# A nanobody interface on a STAS/SEC14 domain-containing protein

The target was a STAS/SEC14 domain-containing protein from Cytophagales, possibly a single domain of it. Its binding site was mostly helical, with short loops, and mixed hydrophobic side chains with lysines and arginines.

Target sequence: MNLQAQTLLREAEQLDNRTLDDFIDQVVSLRVRRSYPQQEEALLLKRINKGLPTVQVQRLRALKQKLRQDGLTPAEHDELVRLIEKTENLTVRRLKYLTTLARLRHTTVRDLMQQLGLGTSHERLRANENKQ

Starting nanobody: EVQLVESGGGLVQPGRSLTLSCAASGFTVEDFTMGWYRQAPGKQRELVAAIEDSTTDYADSVKGRFTISRDNAKNSIYLQMNSLRPEDTALYYCARIWYFGDIPLNVWGQGTQVTVSS

Structure prediction before any mutation:
């Protein structure tokens, strides 16, 4: 391992676990892009589309509705917090992967989402842009 | 244009089997979570089965009786429905499942009717 790589590794050792995981993802993507640009796009698309199990998303929505109507038990409150955290982490990762793929295709996230058939999201972005 | 077209619905007797098909165009089914929903008269649309990669998920009411599968070469998904019951009577929808947070951004087909009756 040359001096430049040793320096990078030393700096990476100081990252927290979340930042380190993001760094690893970027390095893997860089390496794949150098050799296999089509494989990098396929990997990004797969990561963009990977979600929580649909049952968990439905459970999250049910808990939010119950909270509005009747309130939650302590156990249900803990479950809701865990599901919210999972959903937020997934959304952040998906947005990062969408941004990366949009850059590779020389387009915007909005146009990329439209290419992927996410027109409801595109319509909501347009509605927000039209508000004063 | 992203489209989903369901087929294979019909009238069947209780205890019989039926296979639903969903052909997709404008996207690759392998790249997305795909699923089957159903809506009985007067009820909300409910998830029946979902497939992502090699992982499947089922509603409790259909576990052991229904099987979702994917054929990447035909860009299609299927629902094998065995041991059909009258309570399985519904309009069945193929879906490309995608959530932003808890907001569903699904793409839907038109649906295919399954009626289980003597």
């Amino acid at each position: 391992m040359n001096l430049q790589a040793q320096t990078l590794l030393r700096e990476a050792e100081q990252l927290d676990n979340r930042t380190l995981d993001d760094f690893i993802d970027q390095v893997v993507s860089l390496r794949v892009r150098r050799s296999y640009p089509q494989q990098e796009e396929a990997l990004l698309l797969k990561r963009i589309n990977k979600g929580l199990p649909t049952v968990q998303v439905q459970r999250l929505r049910a808990l939010k509705q119950k909270l509005r109507q009747d309130g939650l038990t302590p156990a249900e409150h803990d479950e809701l917090v865990r599901l919210i955290e999972k959903t937020e982490n997934l959304t952040v990762r998906r947005l990062k992967y969408l941004t990366t793929l949009a850059r590779l295709r020389h387009t915007t996230v909005r146009d990329l989402m439209q290419q992927l058939g996410l027109g409801t999201s595109h319509e909501r972005l347009r509605a927000n842009e039209n508000k004063q | 244009e992203v489209q989903l077209v369901e087929s294979g619905g019909g009238l069947v007797q209780p205890g019989r089997s039926l296979t639903l098909s969903c052909a997709a165009s404008g996207f690759t089914v392998e790249d997305f979570t795909m699923g089957w929903y159903r809506q009985a008269p007067g009820k909300q649309r409910e998830l029946v089965a979902a497939i992502e990669d090699s992982t499947t998920d089922y509603a409790d009411s259909v576990k052991g009786r229904f099987t979702i599968s994917r054929d990447n070469a035909k860009n299609s998904i299927y629902l094998q429905m065995n041991s059909l019951r009258p309570e399985d009577t519904a309009l069945y929808y193929c879906a490309r499942i995608w959530y932003f947070g808890d907001i569903p951004l699904n793409v839907w087909g038109q649906g295919t009717q399954v009626t289980v009756s003597s």

All structures and binding outcomes here came from prediction, and none from measurement. Numbering is sequential along each chain, not by an antibody scheme, and residues belong to the nanobody unless assigned to the target. Each mutant was compared with the baseline, the best design up to that point.

## CDR2 and the end of CDR3

The first mutant carried asparagine in place of Asp57 and threonine in place of Val107. Asp57, in the binding loop CDR2, had grazed target Pro53, Thr54 and Val55, while Val107, in CDR3, had grazed target Gly117. The mutant came out ahead in the prediction and became the baseline.

Asn57 rested against target Val55, whereas Thr107 remained peripheral. Elsewhere, Asp53 gained a salt bridge to target Lys50, and Asp31 and Leu47 lost their packing against target Leu45 and Thr54, respectively. A neutral amide may have suited the nonpolar valine better than a charge did, although neither substitution was tested alone.

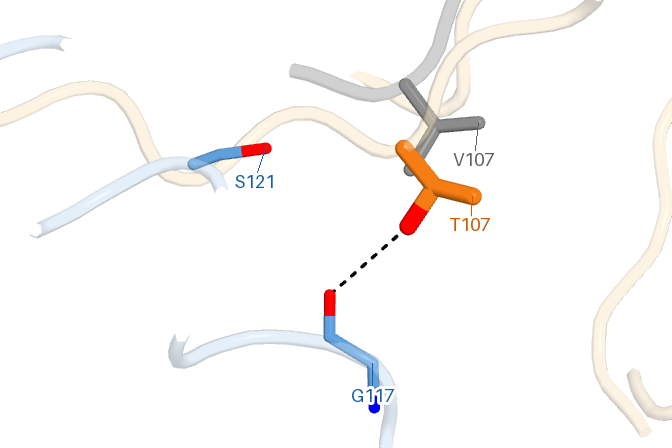
Threonine (orange) in place of Val107 (gray), with target Gly117 and Ser121 in blue. The close-ups each come from a single predicted structure, whose polar contacts are dashed; a bond that most other predictions lack is treated as absent in the text.

## Along the CDR3 loop

Asparagine in place of Ile103 was paired with histidine in place of Asn106. Ile103 had lain against target Leu125, and Asn106 had brushed target Arg124. Computed binding went down sharply. The nanobody could not be placed reliably, so no new contacts could be read; loss of a hydrophobic contact was one possible cause.

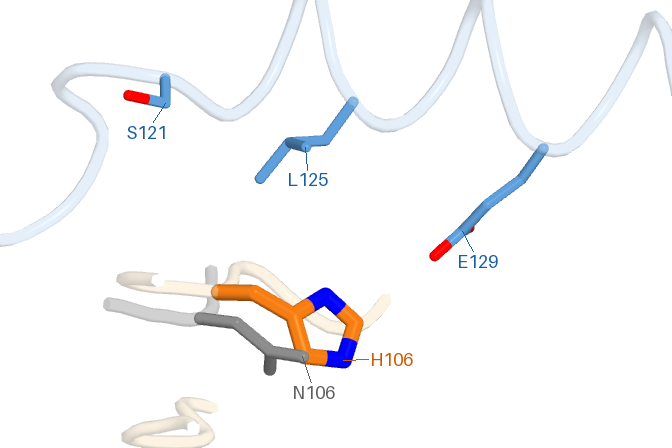
Histidine in place of Asn106, with target Ser121, Leu125 and Glu129.

The next mutant had arginine in place of Tyr99 and leucine in place of Ile103, the neighbor of target Leu125. Tyr99 had contacted target Val57 and hydrogen-bonded through its backbone to target Arg94. The pair was predicted to be strongly deleterious, and its binding mode was uncertain. Added positive charge may have been unwelcome at this basic site, though leucine's different branching could also have mattered.

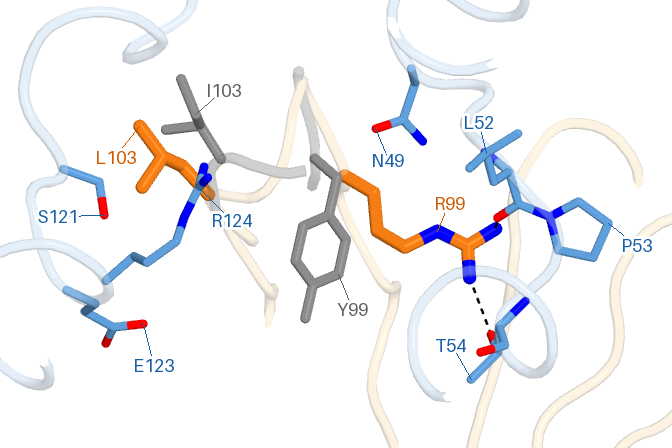
Arginine in place of Tyr99 and leucine in place of Ile103, with target residues including Leu52, Thr54 and Arg124.

Alanine in place of Pro104 came with asparagine in place of Leu105. The proline had leaned on target Arg61, and the leucine had lightly touched target Met113 and Leu118. This mutant came out far behind in the prediction, without a dependable model of the complex. Proline restricts the backbone and leucine favors nonpolar surroundings, so both loop shape and packing may have suffered.

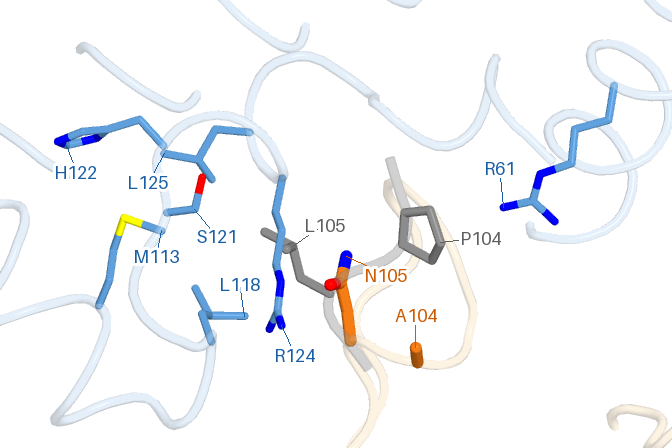
Alanine in place of Pro104 and asparagine in place of Leu105, with target residues including Arg61, Met113 and Leu118.

Another mutant combined aspartate in place of Gly101 with serine in place of Ile103. Gly101 had skimmed target Val57, Thr87, Thr91 and Arg94, while Ile103 had met target Leu125. The substitutions were predicted to destabilize the complex greatly, leaving its geometry unresolved. There may have been little room for a side chain at 101, and serine offered less hydrophobic surface at 103.

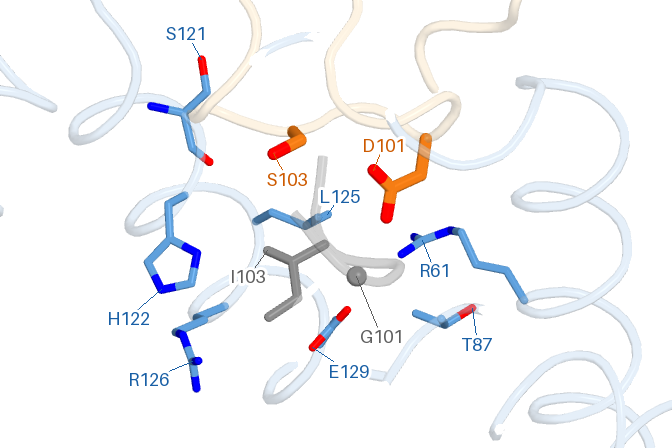
Aspartate in place of Gly101 and serine in place of Ile103, overlaid on the baseline pose, with target residues including Arg61, Thr87 and Leu125.

Asparagine in place of Asp31, in CDR1, accompanied tyrosine in place of Asp102. Asp31 had only grazed target Asn49. Asp102 had packed against target Leu60 and Arg61, with a backbone hydrogen bond to that arginine and a salt bridge to target Lys64. Computed binding went down steeply, and no trustworthy arrangement emerged. Losing the salt bridge was a plausible cause, but the mutant also gave up a second negative charge.

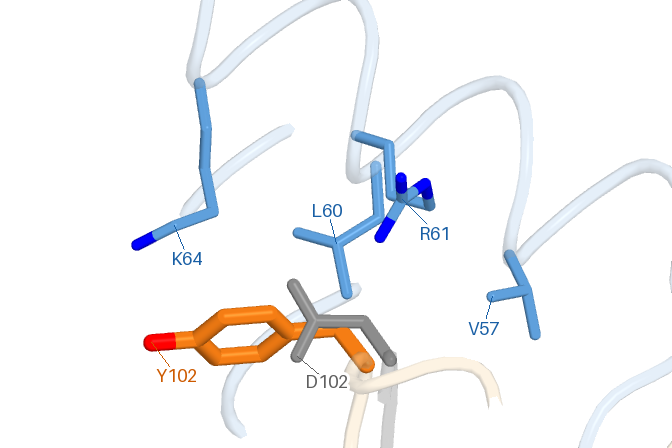
Tyrosine in place of Asp102, with target Val57, Leu60, Arg61 and Lys64.

Proline in place of Asp102 and glycine in place of Pro104 altered two residues that had both contacted target Arg61. The combination was predicted to be highly deleterious, with no clear docking position. Proline lacks both aspartate's charge and a backbone NH, and glycine adds flexibility, so the loop may have lost its polar anchoring along with its shape.

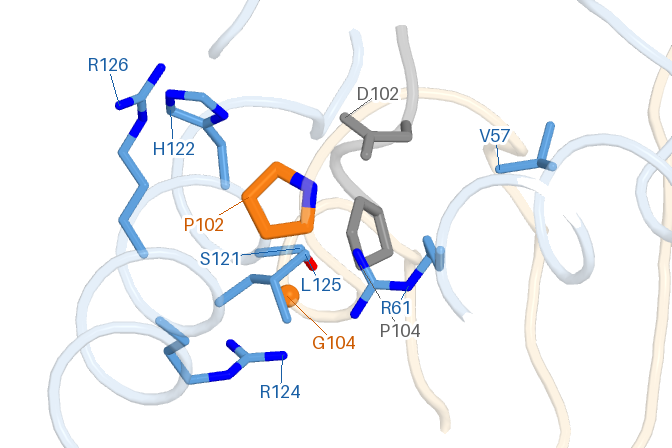
Proline in place of Asp102 and glycine in place of Pro104, overlaid on the baseline pose, with target residues including Val57 and Arg61.

## CDR1 and target residues 49 to 51

Still working from the first mutant, the next had tyrosine in place of Phe32 and the original valine in place of Thr107. Phe32 had rested on target Asn49, and Thr107 had just reached target Gly117. This design came out far ahead in the prediction and was carried forward as the baseline.

Tyr32 and Val107 made the same contacts as their predecessors, so the contacts did not explain the gain. Tyrosine added a hydroxyl and valine removed one, but their contributions could not be separated.

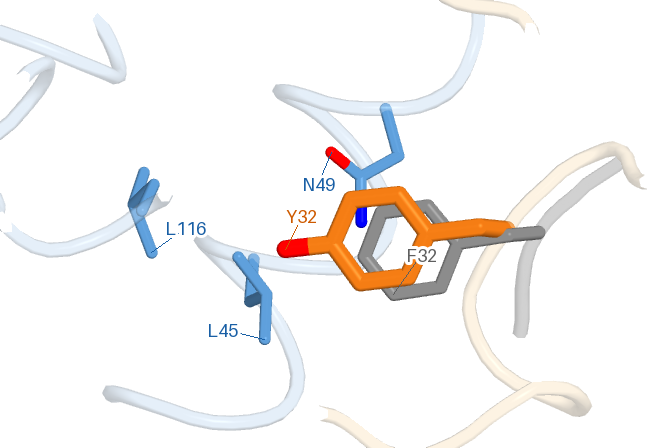
Tyrosine in place of Phe32, with target Leu45, Asn49 and Leu116.

Phenylalanine in place of Thr33 was tested alone. The threonine had made only glancing contact with target Thr54. The substitution was predicted to stabilize the complex, and it joined the baseline.

Phe33 lay against target Lys50 and Gly51. The nanobody shifted, and Glu52 gained hydrogen bonds to the backbone and side chain of target Thr54. Glycine leaves the backbone accessible to a flat ring, so the benefit probably reflected this packing together with the new hydrogen bonds.

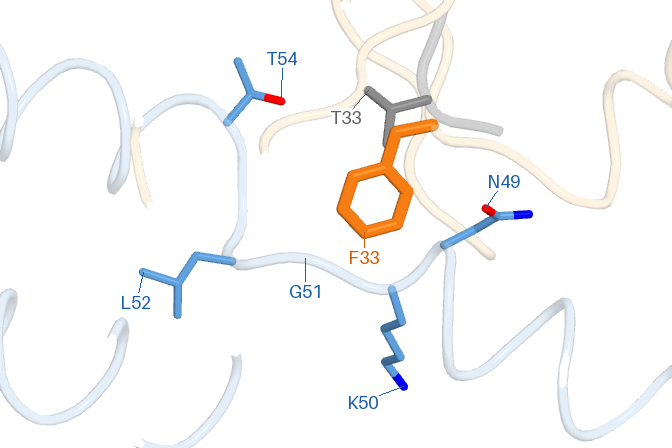
Phenylalanine in place of Thr33, with target residues including Lys50, Gly51 and Thr54.

## The aromatic contacts of CDR1 and CDR3

Asparagine in place of Tyr32 was combined with isoleucine in place of Phe100. The rings had contacted target Asn49 and Thr91, respectively. Computed binding went far down, and the nanobody's position became uncertain. The smaller side chains may have failed to cover the same surfaces.

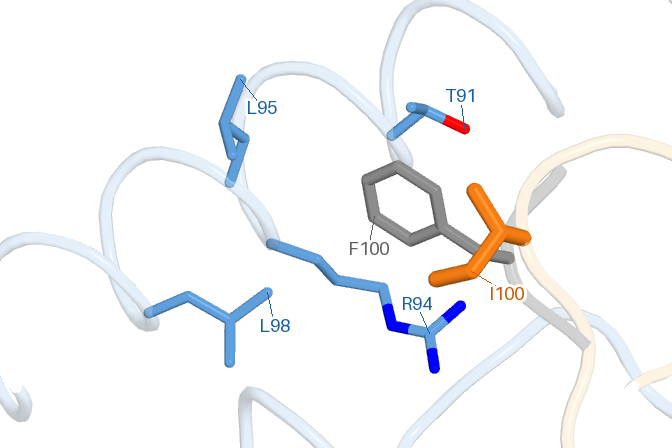
Isoleucine in place of Phe100, overlaid on the baseline pose, with target Thr91, Arg94, Leu95 and Leu98.

Leucine in place of Tyr99 and proline in place of Phe100 changed the segment that had met target Val57, Thr91 and Arg94. The pair was predicted to destabilize the complex severely and gave no reliable structure. Two rings were lost, and proline may also have distorted the neighboring backbone hydrogen bond.

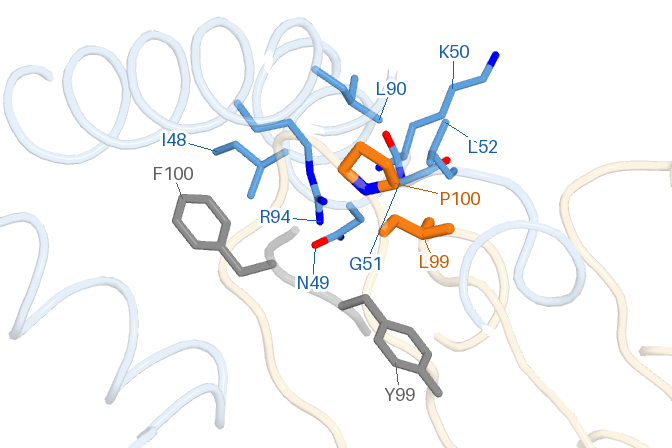
Leucine in place of Tyr99 and proline in place of Phe100, overlaid on the baseline pose, with target residues including Leu52, Leu90 and Arg94.

Next came asparagine in place of Phe33 with valine in place of Arg96. Phe33 had covered target Lys50 and Gly51, and Arg96 had hydrogen-bonded to the backbone of target Leu116 and Gly117. In the prediction this mutant came out far behind, its contacts undetermined. Valine's side chain cannot donate hydrogen bonds and asparagine has no ring, so two separate attachments were probably weakened.

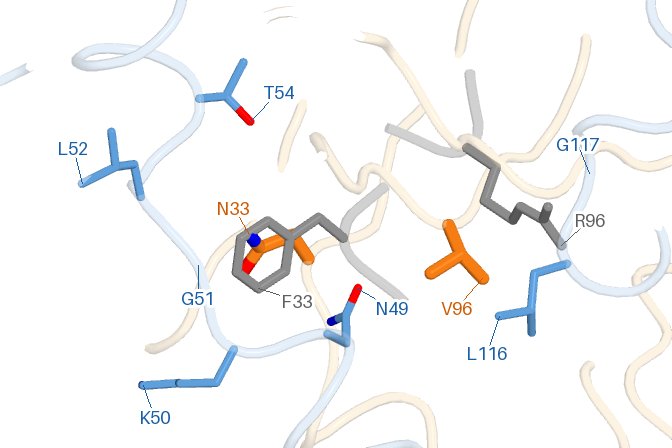
Asparagine in place of Phe33 and valine in place of Arg96, with target residues including Lys50, Gly51, Leu116 and Gly117.

Leucine in place of Phe33 and threonine in place of Phe100 replaced one ring on target Lys50 and Gly51 and another on target Thr91. Together they were predicted to be strongly deleterious, and no convincing complex resulted. Keeping position 33 hydrophobic was not enough in this pairing, although the change at 100 could have accounted for the loss.

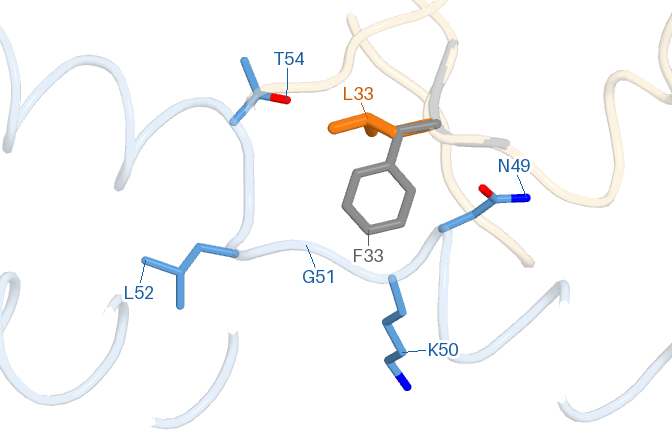
Leucine in place of Phe33, overlaid on the baseline pose, with target residues including Lys50 and Gly51.

## The polar contacts of CDR3 and CDR2

Serine in place of Arg96 was paired with aspartate in place of Pro104. Arg96 had bonded to the backbone of target Leu116 and Gly117, while Pro104 by now only brushed target Arg61. Computed binding went down by a wide margin, with no well-defined orientation. Serine was probably too short to reach the target backbone, and losing proline may have loosened the loop.

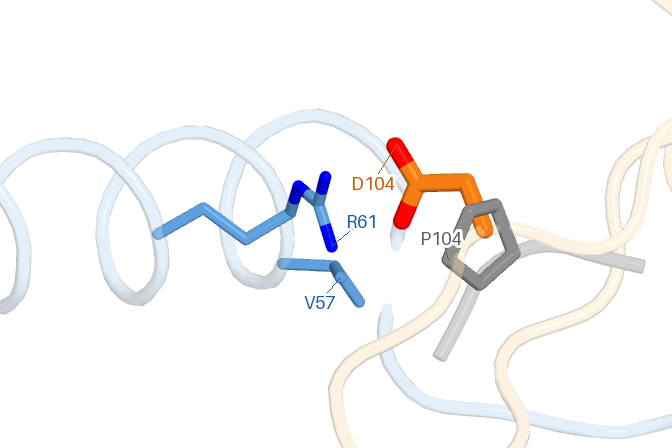
Aspartate in place of Pro104, overlaid on the baseline pose, with target Val57 and Arg61.

Arginine in place of Tyr99 appeared again, now with leucine in place of Asp102. Tyr99 had engaged target Val57 and Arg94, and Asp102 target Leu60, Arg61 and Lys64. The mutant came out far behind in the prediction.

Arg99 kept the tyrosine's packing and backbone hydrogen bond but brought positive charge close to target Arg61. Leu102 lay against target Thr87, and the salt bridge was gone. Elsewhere, Glu52 gained packing against target Thr54, while Asp31 lost its packing against target Leu45. Poorer charge complementarity was the likely explanation, and both substitutions could have contributed.

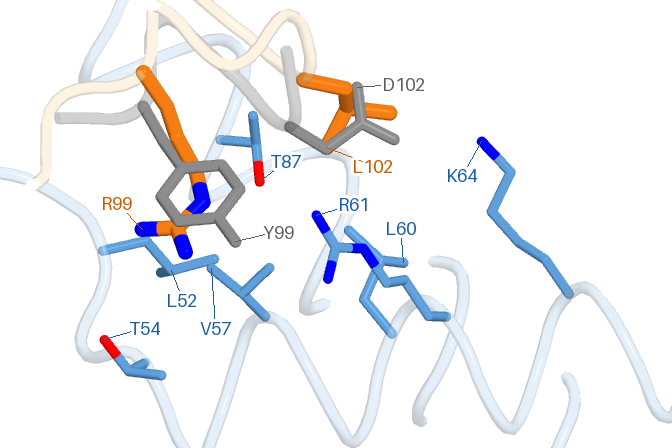
Arginine in place of Tyr99 and leucine in place of Asp102, with target residues including Val57, Arg61, Lys64 and Thr87.

Serine in place of Tyr32 came with tyrosine in place of Glu52. Tyr32 had rested on target Asn49, while Glu52 had contacted target Pro53 and hydrogen-bonded to target Thr54. The substitutions were predicted to destabilize the complex greatly, and the interface could not be modelled with confidence. Serine may have left a gap, while the bulky tyrosine may have disrupted the hydrogen bonds.

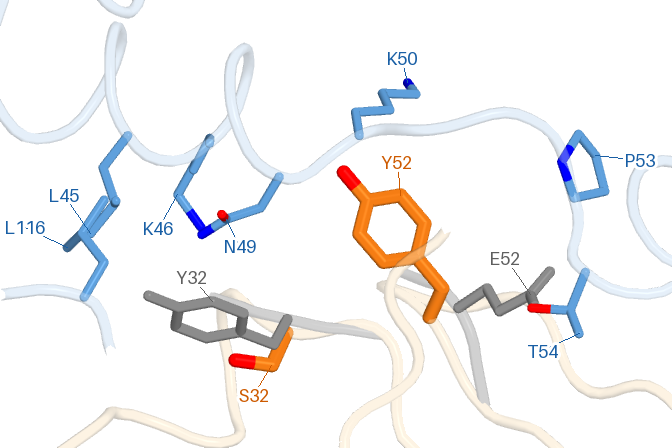
Serine in place of Tyr32 and tyrosine in place of Glu52, overlaid on the baseline pose, with target residues including Asn49, Pro53 and Thr54.

## The whole interface

The best design had tyrosine in place of Phe32, phenylalanine in place of Thr33 and asparagine in place of Asp57. It came out far ahead of the starting nanobody in the prediction, with a confidently modelled interface.

Final nanobody: EVQLVESGGGLVQPGRSLTLSCAASGFTVEDYFMGWYRQAPGKQRELVAAIEDSTTNYADSVKGRFTISRDNAKNSIYLQMNSLRPEDTALYYCARIWYFGDIPLNVWGQGTQVTVSS

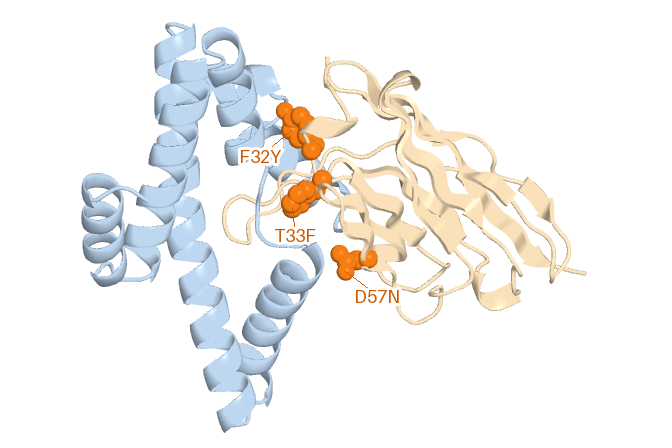
The final complex, with the target pale blue, the nanobody pale orange and the side chains that differ from the start as orange spheres.

The predictions favored aromatic side chains in CDR1, with Tyr32 on target Asn49 and Phe33 on target Lys50 and Gly51, although only Phe33 was tested alone. In CDR3, Tyr99 and Phe100 covered target Val57 and Thr91, and Leu105 met target Leu118. Trp98, which was never varied, lay among target Ile48, Asn49, Arg94 and Leu118.

Around this packing, the favored design matched the target's lysines with acids: Asp31, Asp53 and Asp102 paired with target Lys46, Lys50 and Lys64, respectively. Long polar side chains supplied hydrogen bonds, from Glu52 to target Thr54 and from Arg96 to the backbone of target Leu116 and Gly117, while position 57 was neutral.

The evidence on what to avoid came entirely from paired substitutions. Within that limit, the predictions disfavored shrinking the aromatic residues, placing positive charge at 99, removing the acid at 102, shortening Arg96, making Ile103 or Leu105 polar, and changing the pattern of glycine and proline in CDR3.